The starting design was a 122-residue nanobody that sat against a mostly helical face of its target, an MmcQ/YjbR family DNA-binding protein from Fructilactobacillus lindneri. Every structure and outcome here came from computational prediction, with nothing measured in a laboratory.

Target sequence: MITKKEVLDYVNDAYDTKPAYIFKKFPDYCVLKHTSNGKWYGIIMNVPEVKLGINGTAENYVIDLKVQKELVGLLQSKKGIFPAYHMNKEHWISVDLDIYENFKELKGLIDESYDLTS

Starting nanobody: QVQLVESGGGLVQAGGSLRLSCAASGRNVRLLFMGWFRQAPGKERDIVAAILLNIDFTYYADSVKGRFTISRDNAKNTVYLQMNSLKPEDTAVYYCNAVYRDLSTREYGKSWGQGTQVTVSS

The two are predicted to dock like this:
């Protein structure tokens, strides 16, 4: 289990990113943007498990990250990685923070999304 | 730009083994992905095995799981495909592919090798 706080601390330390809370209906949703060009490289949401194809009534935190188009299908073979919720499924994935355990790998995915959107 | 140099193809009897290698070269690039694809006559080019270089993740097509192993030597920017228990249906041209980020331009690039023939006789 990886927490929203751990992700926010990482992007602050690595990229000086401050979360943007721009969704009035979803006050806990936040966007991770480049300070230089404003492009989105991540979005953290709490999502009902059913929307991810998981049996259950809980909401999980997920982070949507941009990935190279050719790698979308390969990444979804990992446990805890799903087709993107809300973002374009052709270029984005959802990582379920309640399921995904390897924070070092998640940092690598965040870094790649940051680079892809630079 | 990344250049890919493939080697290791050839003719082998069914049940045999081959090891393919793909060496990547380029200045001021970060390799994100290296993988092997194959194309048999009259068929589309299909992924065989791949490695995501920044998250230590490997992928295998179902048809090769348990028989093929992808590995890397980071010091040489080289990936290998160890192909064991080869079958006639593995006969194809095998292509190396890389996805990379050019650190100078911040653009993404893709490179393909020239292909190496693997022929498995019965």
């Amino acid at each position: 289990m990886i927490t929203k706080k751990e992700v926010l601390d990482y992007v602050n330390d690595a990229y000086d990113t401050k979360p943007a809370y721009i969704f009035k209906k979803f006050p806990d949703y936040c966007v991770l943007k480049h300070t230089s060009n404003g492009k989105w490289y991540g979005i953290i949401m709490n999502v009902p498990e059913v929307k991810l194809g998981i049996n259950g009534t809980a909401e999980n935190y997920v982070i949507d990250l941009k990935v190279q188009k050719e790698l979308v299908g390969l990444l979804q073979s990992k446990k805890g990685i799903f087709p993107a919720y809300h973002m374009n499924k052709e270029h984005w994935i959802s990582v379920d923070l309640d399921i995904y355990e390897n924070f070092k790998e998640l940092k690598g995915l965040i870094d790649e999304s940051y680079d892809l959107t630079s | 730009q990344v250049q890919l140099v493939e080697s290791g193809g050839g003719l082998v009897q069914a049940g045999g083994s081959l090891r393919l290698s793909c060496a990547a070269s380029g200045r001021n690039v970060r390799l994100l992905f290296m993988g092997w694809f194959r194309q048999a006559p009259g068929k589309e080019r299909d992924i065989v095995a791949a490695i995501l270089l920044n998250i230590d993740f490997t992928y295998y097509a179902d048809s090769v799981k348990g028989r093929f192993t992808i590995s890397r030597d980071n010091a040489k920017n080289t990936v290998y495909l160890q192909m064991n228990s080869l079958k006639p249906e593995d006969t194809a041209v095998y292509y190396c592919n890389a996805v990379y980020r050019d650190l100078s331009t911040r653009e993404y690039g893709k490179s393909w090798g020239q292909g190496t023939q693997v022929t498995v006789s019965s």

With residues numbered sequentially along each chain, the binder's Phe33, Leu52 and Tyr59 covered a hydrophobic patch formed by target Leu71, Leu74 and Leu75. The binder's Arg30, Leu32, Arg101 and Tyr108 gathered around an acidic pair, target Glu112 and Asp115. Each round altered the best design so far, called the parent.

The first round tried Tyr108Arg in CDR3, where the tyrosine hydrogen-bonded to target Glu112 and lay against Leu116. Following this mutation, predicted binding was greatly reduced. The variant could not be placed reliably, but a positive charge near the acidic pair was apparently no substitute for the tyrosine.

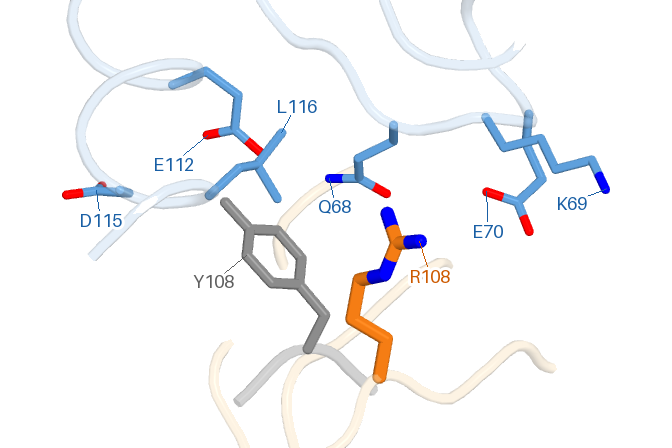
Tyr108Arg near target Glu112, Asp115 and Leu116, with the old side chain gray, the new one orange and target residues blue. Dashes in these pictures mark polar contacts in a single prediction; a bond that most other predictions lack is treated as absent in the text.

Asn54Asp altered a CDR2 residue that only grazed target Gly108 and Glu112. The mutant's computed binding was diminished. No dependable pose emerged, although repulsion between the new carboxylate and Glu112 was a plausible cause.

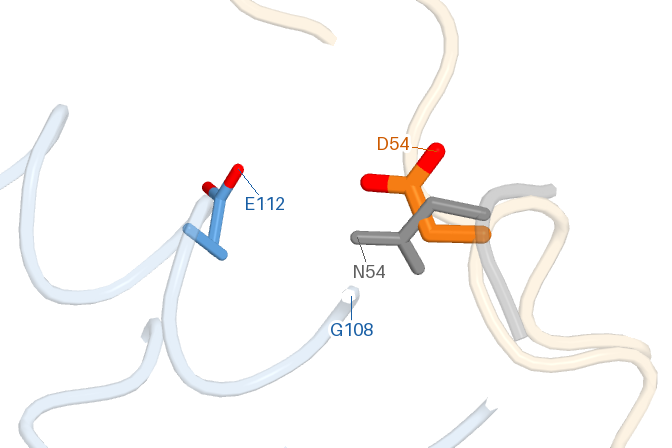
Asn54Asp beside target Gly108 and Glu112.

Tyr108Asp returned to the binder tyrosine that met target Glu112 and Leu116. By prediction, it probably impaired binding. The variant's position was uncertain, but with both charges now disfavored, loss of the phenol side chain seemed the common factor.

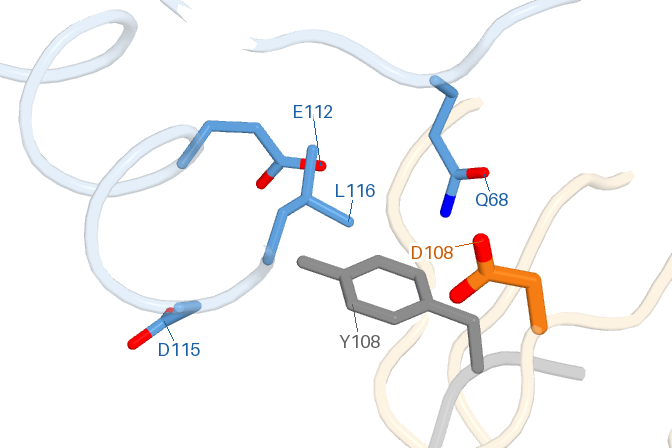
Tyr108Asp with target Gln68, Glu112, Asp115 and Leu116.

Phe57Arg replaced a CDR2 ring that rested on target Lys78. The variant was modelled as a worse binder than the parent. It had no trustworthy pose to inspect, though an arginine would presumably be unwelcome beside a positively charged lysine.

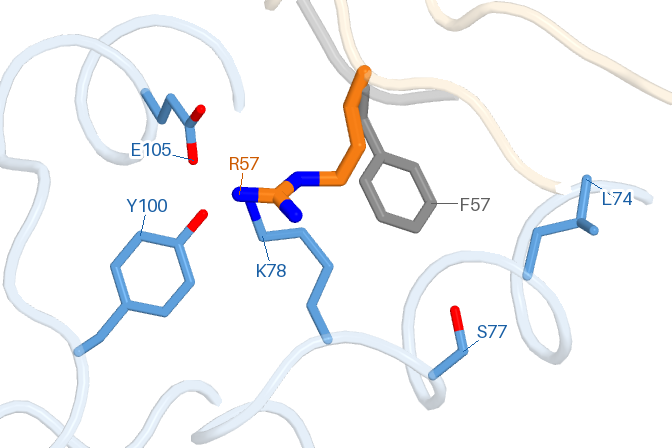
Phe57Arg, laid onto the parent's pose, near target Ser77, Lys78 and Glu105.

Leu52Ile + Val99Leu changed a CDR2 leucine that touched target Leu71 and Leu75 and a CDR3 valine that scarcely reached target Gln68. Compared with the parent, the double mutant showed a large gain in predicted affinity, and both mutations were carried forward. Ile52 kept the contact with Leu75, while the longer Leu99 took up Leu71. The pair probably fitted the leucine patch more closely, although neither mutation could be credited separately.

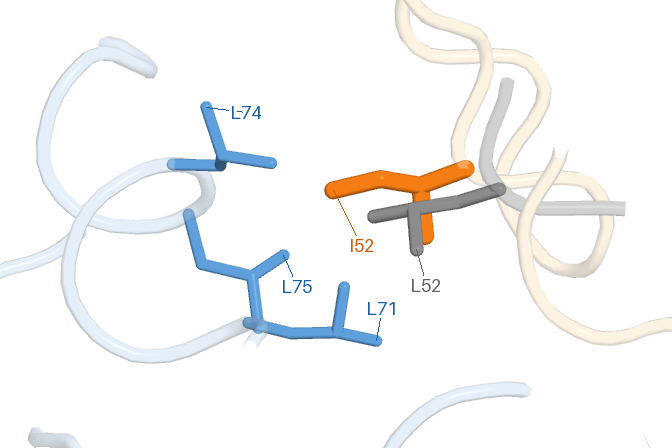
Leu52Ile against target Leu71, Leu74 and Leu75.

Phe57Asp removed the binder ring that now leaned on target Ser77 and Lys78. It amounted to a severe downgrade in computed binding. Asp57 formed a salt bridge with Lys78 but also came close to target Glu105. That repulsion and the loss of aromatic packing likely outweighed the new ion pair.

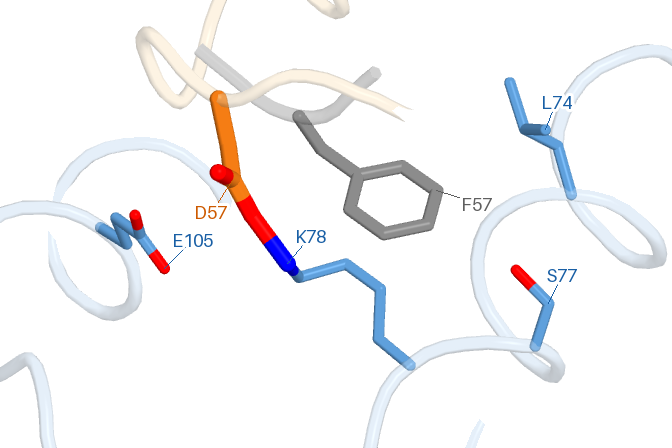
Phe57Asp with target Ser77, Lys78 and Glu105.

Leu99Lys put a charge where the binder's leucine met target Leu71. After this change, predicted binding fell sharply. The model settled on no reliable pose, but the cost of taking an ammonium group out of water beside a leucine offered a likely explanation.

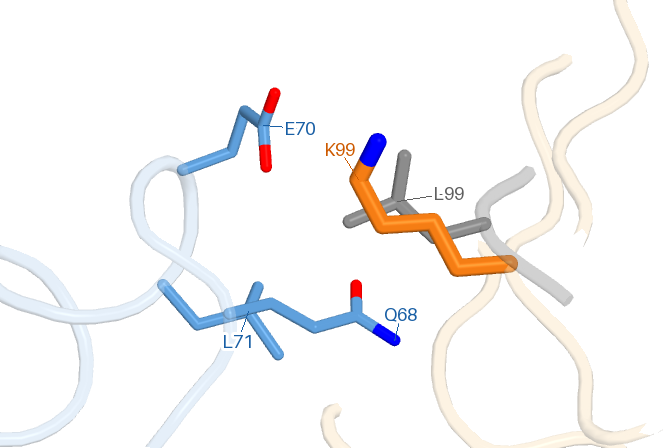
Leu99Lys near target Gln68, Glu70 and Leu71.

Tyr59Leu exchanged the CDR2 tyrosine lying on target Leu74 for an aliphatic residue. In this mutant, modelled binding was much diminished. The pose shifted, with Leu59 touching target Leu74, Leu75 and Lys78, and binder Phe57 reaching Leu75. The added contacts did not explain the loss; perhaps the tyrosine had supported a better overall orientation.

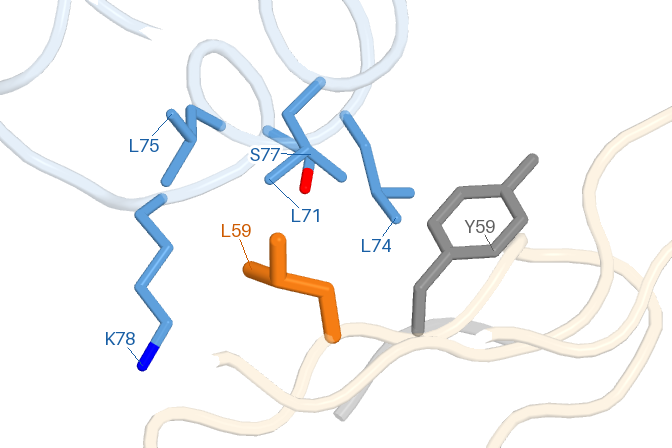
Tyr59Leu among target Leu74, Leu75 and Lys78.

Phe33His changed the CDR1 ring that spanned target Leu71 and Leu74. The mutation was predicted to impair binding severely. His33 retained Leu71 but lost Leu74, and its polar ring may have been poorly accommodated against the leucines.

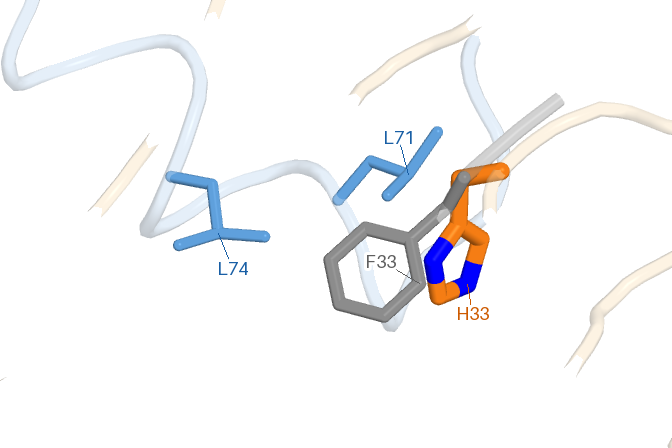
Phe33His beside target Leu71 and Leu74.

Phe57Tyr added a hydroxyl to the binder ring resting on target Ser77 and Lys78. The variant was computed to be a better binder and became the parent. Tyr57 stayed against Lys78 and hydrogen-bonded to both the backbone and the side chain of Ser77. Unlike arginine or aspartate, it offered polar contacts while keeping the ring, which probably accounted for the gain.

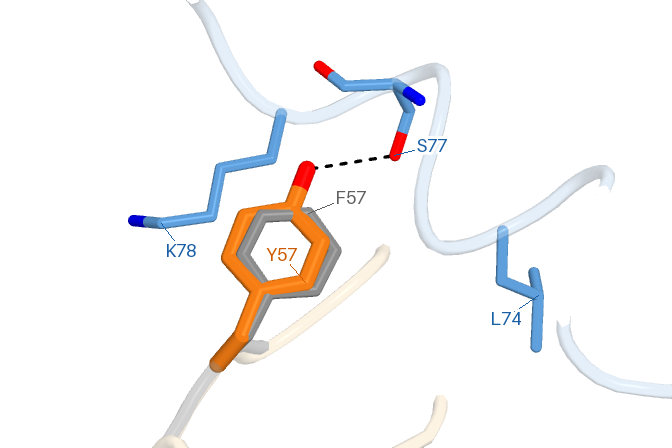
Phe57Tyr with target Leu74, Ser77 and Lys78.

Arg30Lys kept the charge of a CDR1 residue that formed salt bridges with target Glu112 and Asp115. Relative to the parent, the binder carrying it lost predicted affinity. Lys30 made neither bridge and merely brushed Asp115, suggesting that the acidic pair needed the reach and breadth of a guanidinium group.

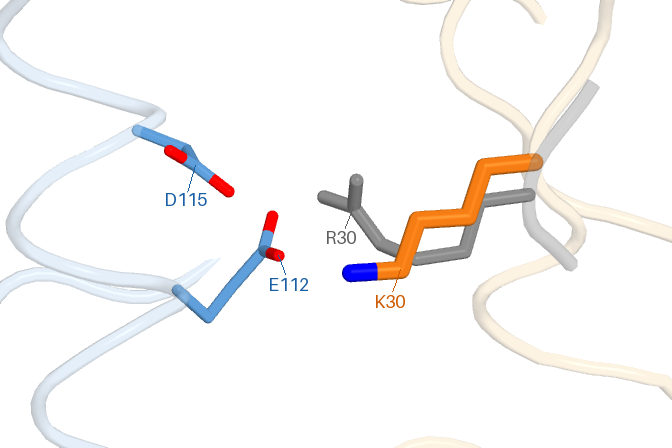
Arg30Lys near target Glu112 and Asp115.

Tyr108Leu replaced the binder tyrosine that now contacted target Gln68, Glu112 and Leu116, still hydrogen-bonding to Glu112. This was a major downgrade in expected binding. Leu108 touched only Gln68, and despite some new packing elsewhere, binder Leu32 and Arg101 no longer lay against the acidic pair. Hydrophobicity, like charge, apparently could not replace a long ring tipped with a hydroxyl.

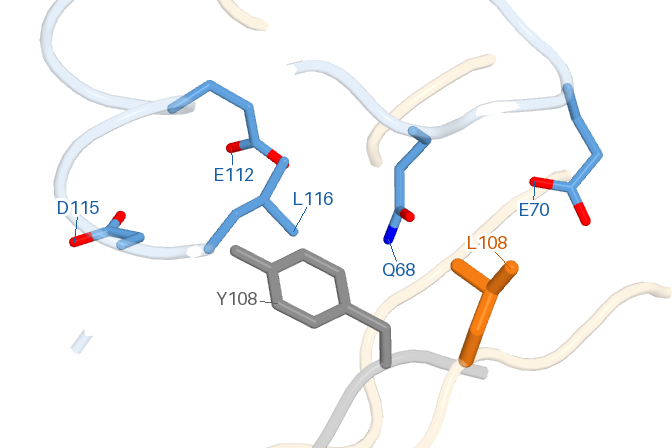
Tyr108Leu with target Gln68, Glu112, Asp115 and Leu116.

Tyr57Leu + Lys110His altered the binder tyrosine that engaged target Ser77 and Lys78, together with a CDR3 lysine salt-bridged to target Glu70. Following the two mutations, computed binding was greatly reduced. Leu57 still touched Lys78 and His110 touched Glu70, but the hydrogen bonds to Ser77 and the salt bridge were gone. Binder Asn54 also lost a hydrogen bond to the backbone of target Gly108. These polar losses likely mattered, though the blame could not be divided between the mutations.

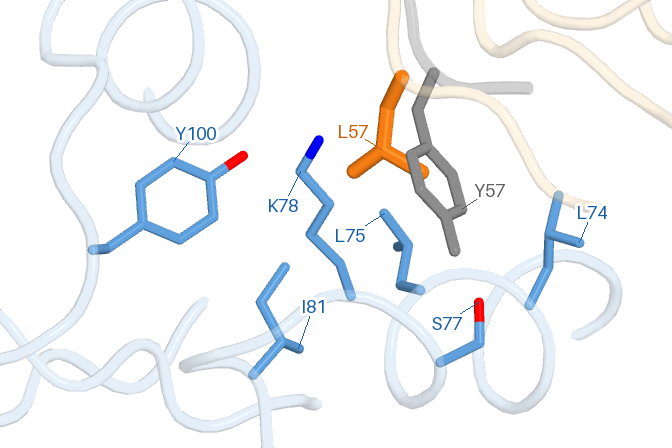
Tyr57Leu near target Leu74, Ser77 and Lys78.

Leu32Thr placed a smaller, polar residue in CDR1, where leucine had pressed against target Glu112. The mutant's predicted binding was enhanced, and it became the parent. Thr32 hydrogen-bonded to target Gln68, and binder Asn54 gained a hydrogen bond to Glu112. Binder Ile55 and Leu99 also reached target Gly108 and Gln68, respectively. Threonine seemed to suit these polar surroundings and to let its neighbors settle closer.

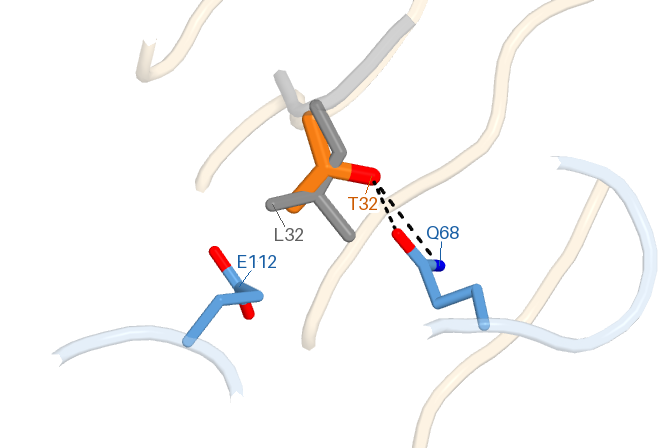
Leu32Thr with target Gln68 and Glu112.

Ile55Val shortened a CDR2 side chain lying along target Glu105, Gly108 and Leu109. According to the model, it probably impaired binding. Val55 no longer reached Gly108, and binder Asn54 lost its bond to that residue's backbone. Isoleucine's extra carbon may have filled the hollow that glycine leaves on a helix surface.

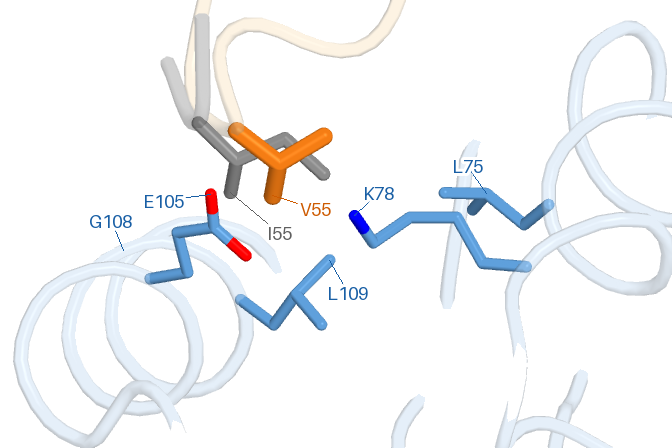
Ile55Val beside target Glu105, Gly108 and Leu109.

Phe33Ser removed the binder ring covering target Leu71 and Leu74. The variant was predicted to be about as good a binder as the parent, which was retained. Ser33 touched only Leu71, binder Ile52 traded Leu74 for Leu71, and other CDR2 contacts rearranged. The phenyl ring was thus apparently dispensable here. Histidine's earlier penalty may have come from burying a bulky polar group, although the two mutations were made in different parents.

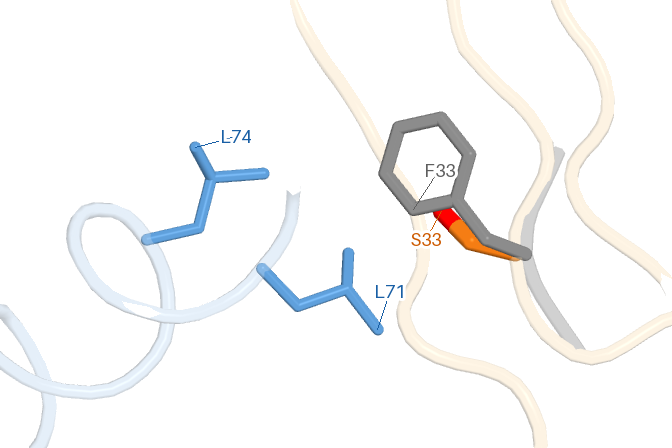
Phe33Ser beside target Leu71 and Leu74.

The best design overall carried Leu32Thr + Leu52Ile + Phe57Tyr + Val99Leu. It had a confidently modelled interface and was predicted to bind far better than the starting nanobody.

Final nanobody: QVQLVESGGGLVQAGGSLRLSCAASGRNVRLTFMGWFRQAPGKERDIVAAIILNIDYTYYADSVKGRFTISRDNAKNTVYLQMNSLKPEDTAVYYCNALYRDLSTREYGKSWGQGTQVTVSS

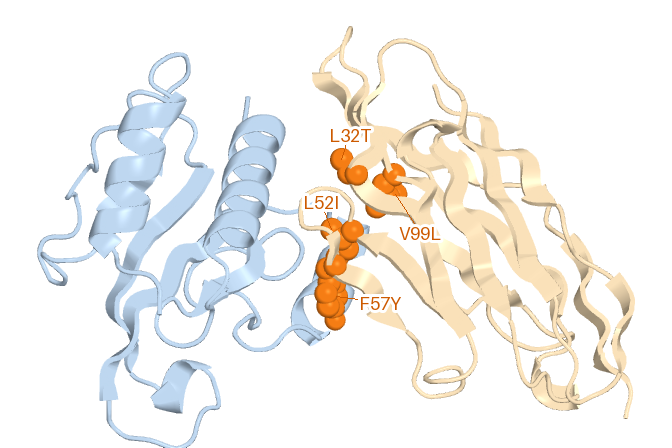
The final complex, with the target pale blue, the binder pale orange and the side chains that differ from the start as orange spheres.

Taken together, the predictions favored a binder that covered target Leu71, Leu74 and Leu75 with well-fitted hydrophobic groups: Ile52 and Leu99 as a pair, alongside the ring of Tyr59. Binder position 33 accepted phenylalanine or serine, but histidine was disfavored. Around this patch, the preferred binder residues were Tyr57 for target Ser77 and Lys78, Ile55 over target Gly108, and the small, polar Thr32 for target Gln68. The acidic pair, target Glu112 and Asp115, was best served by the binder's Arg30, Tyr108 and neutral Asn54. Binder Lys110 paired with target Glu70, though its contribution was never isolated.

The predictions argued against a lysine at binder position 99, an acid at 54, and either charge at 57 or 108. They also disfavored trading the interface tyrosines for leucine, and even conservative shortening at 30 or 55, where the reach of the side chain appeared to matter as well as its chemical class.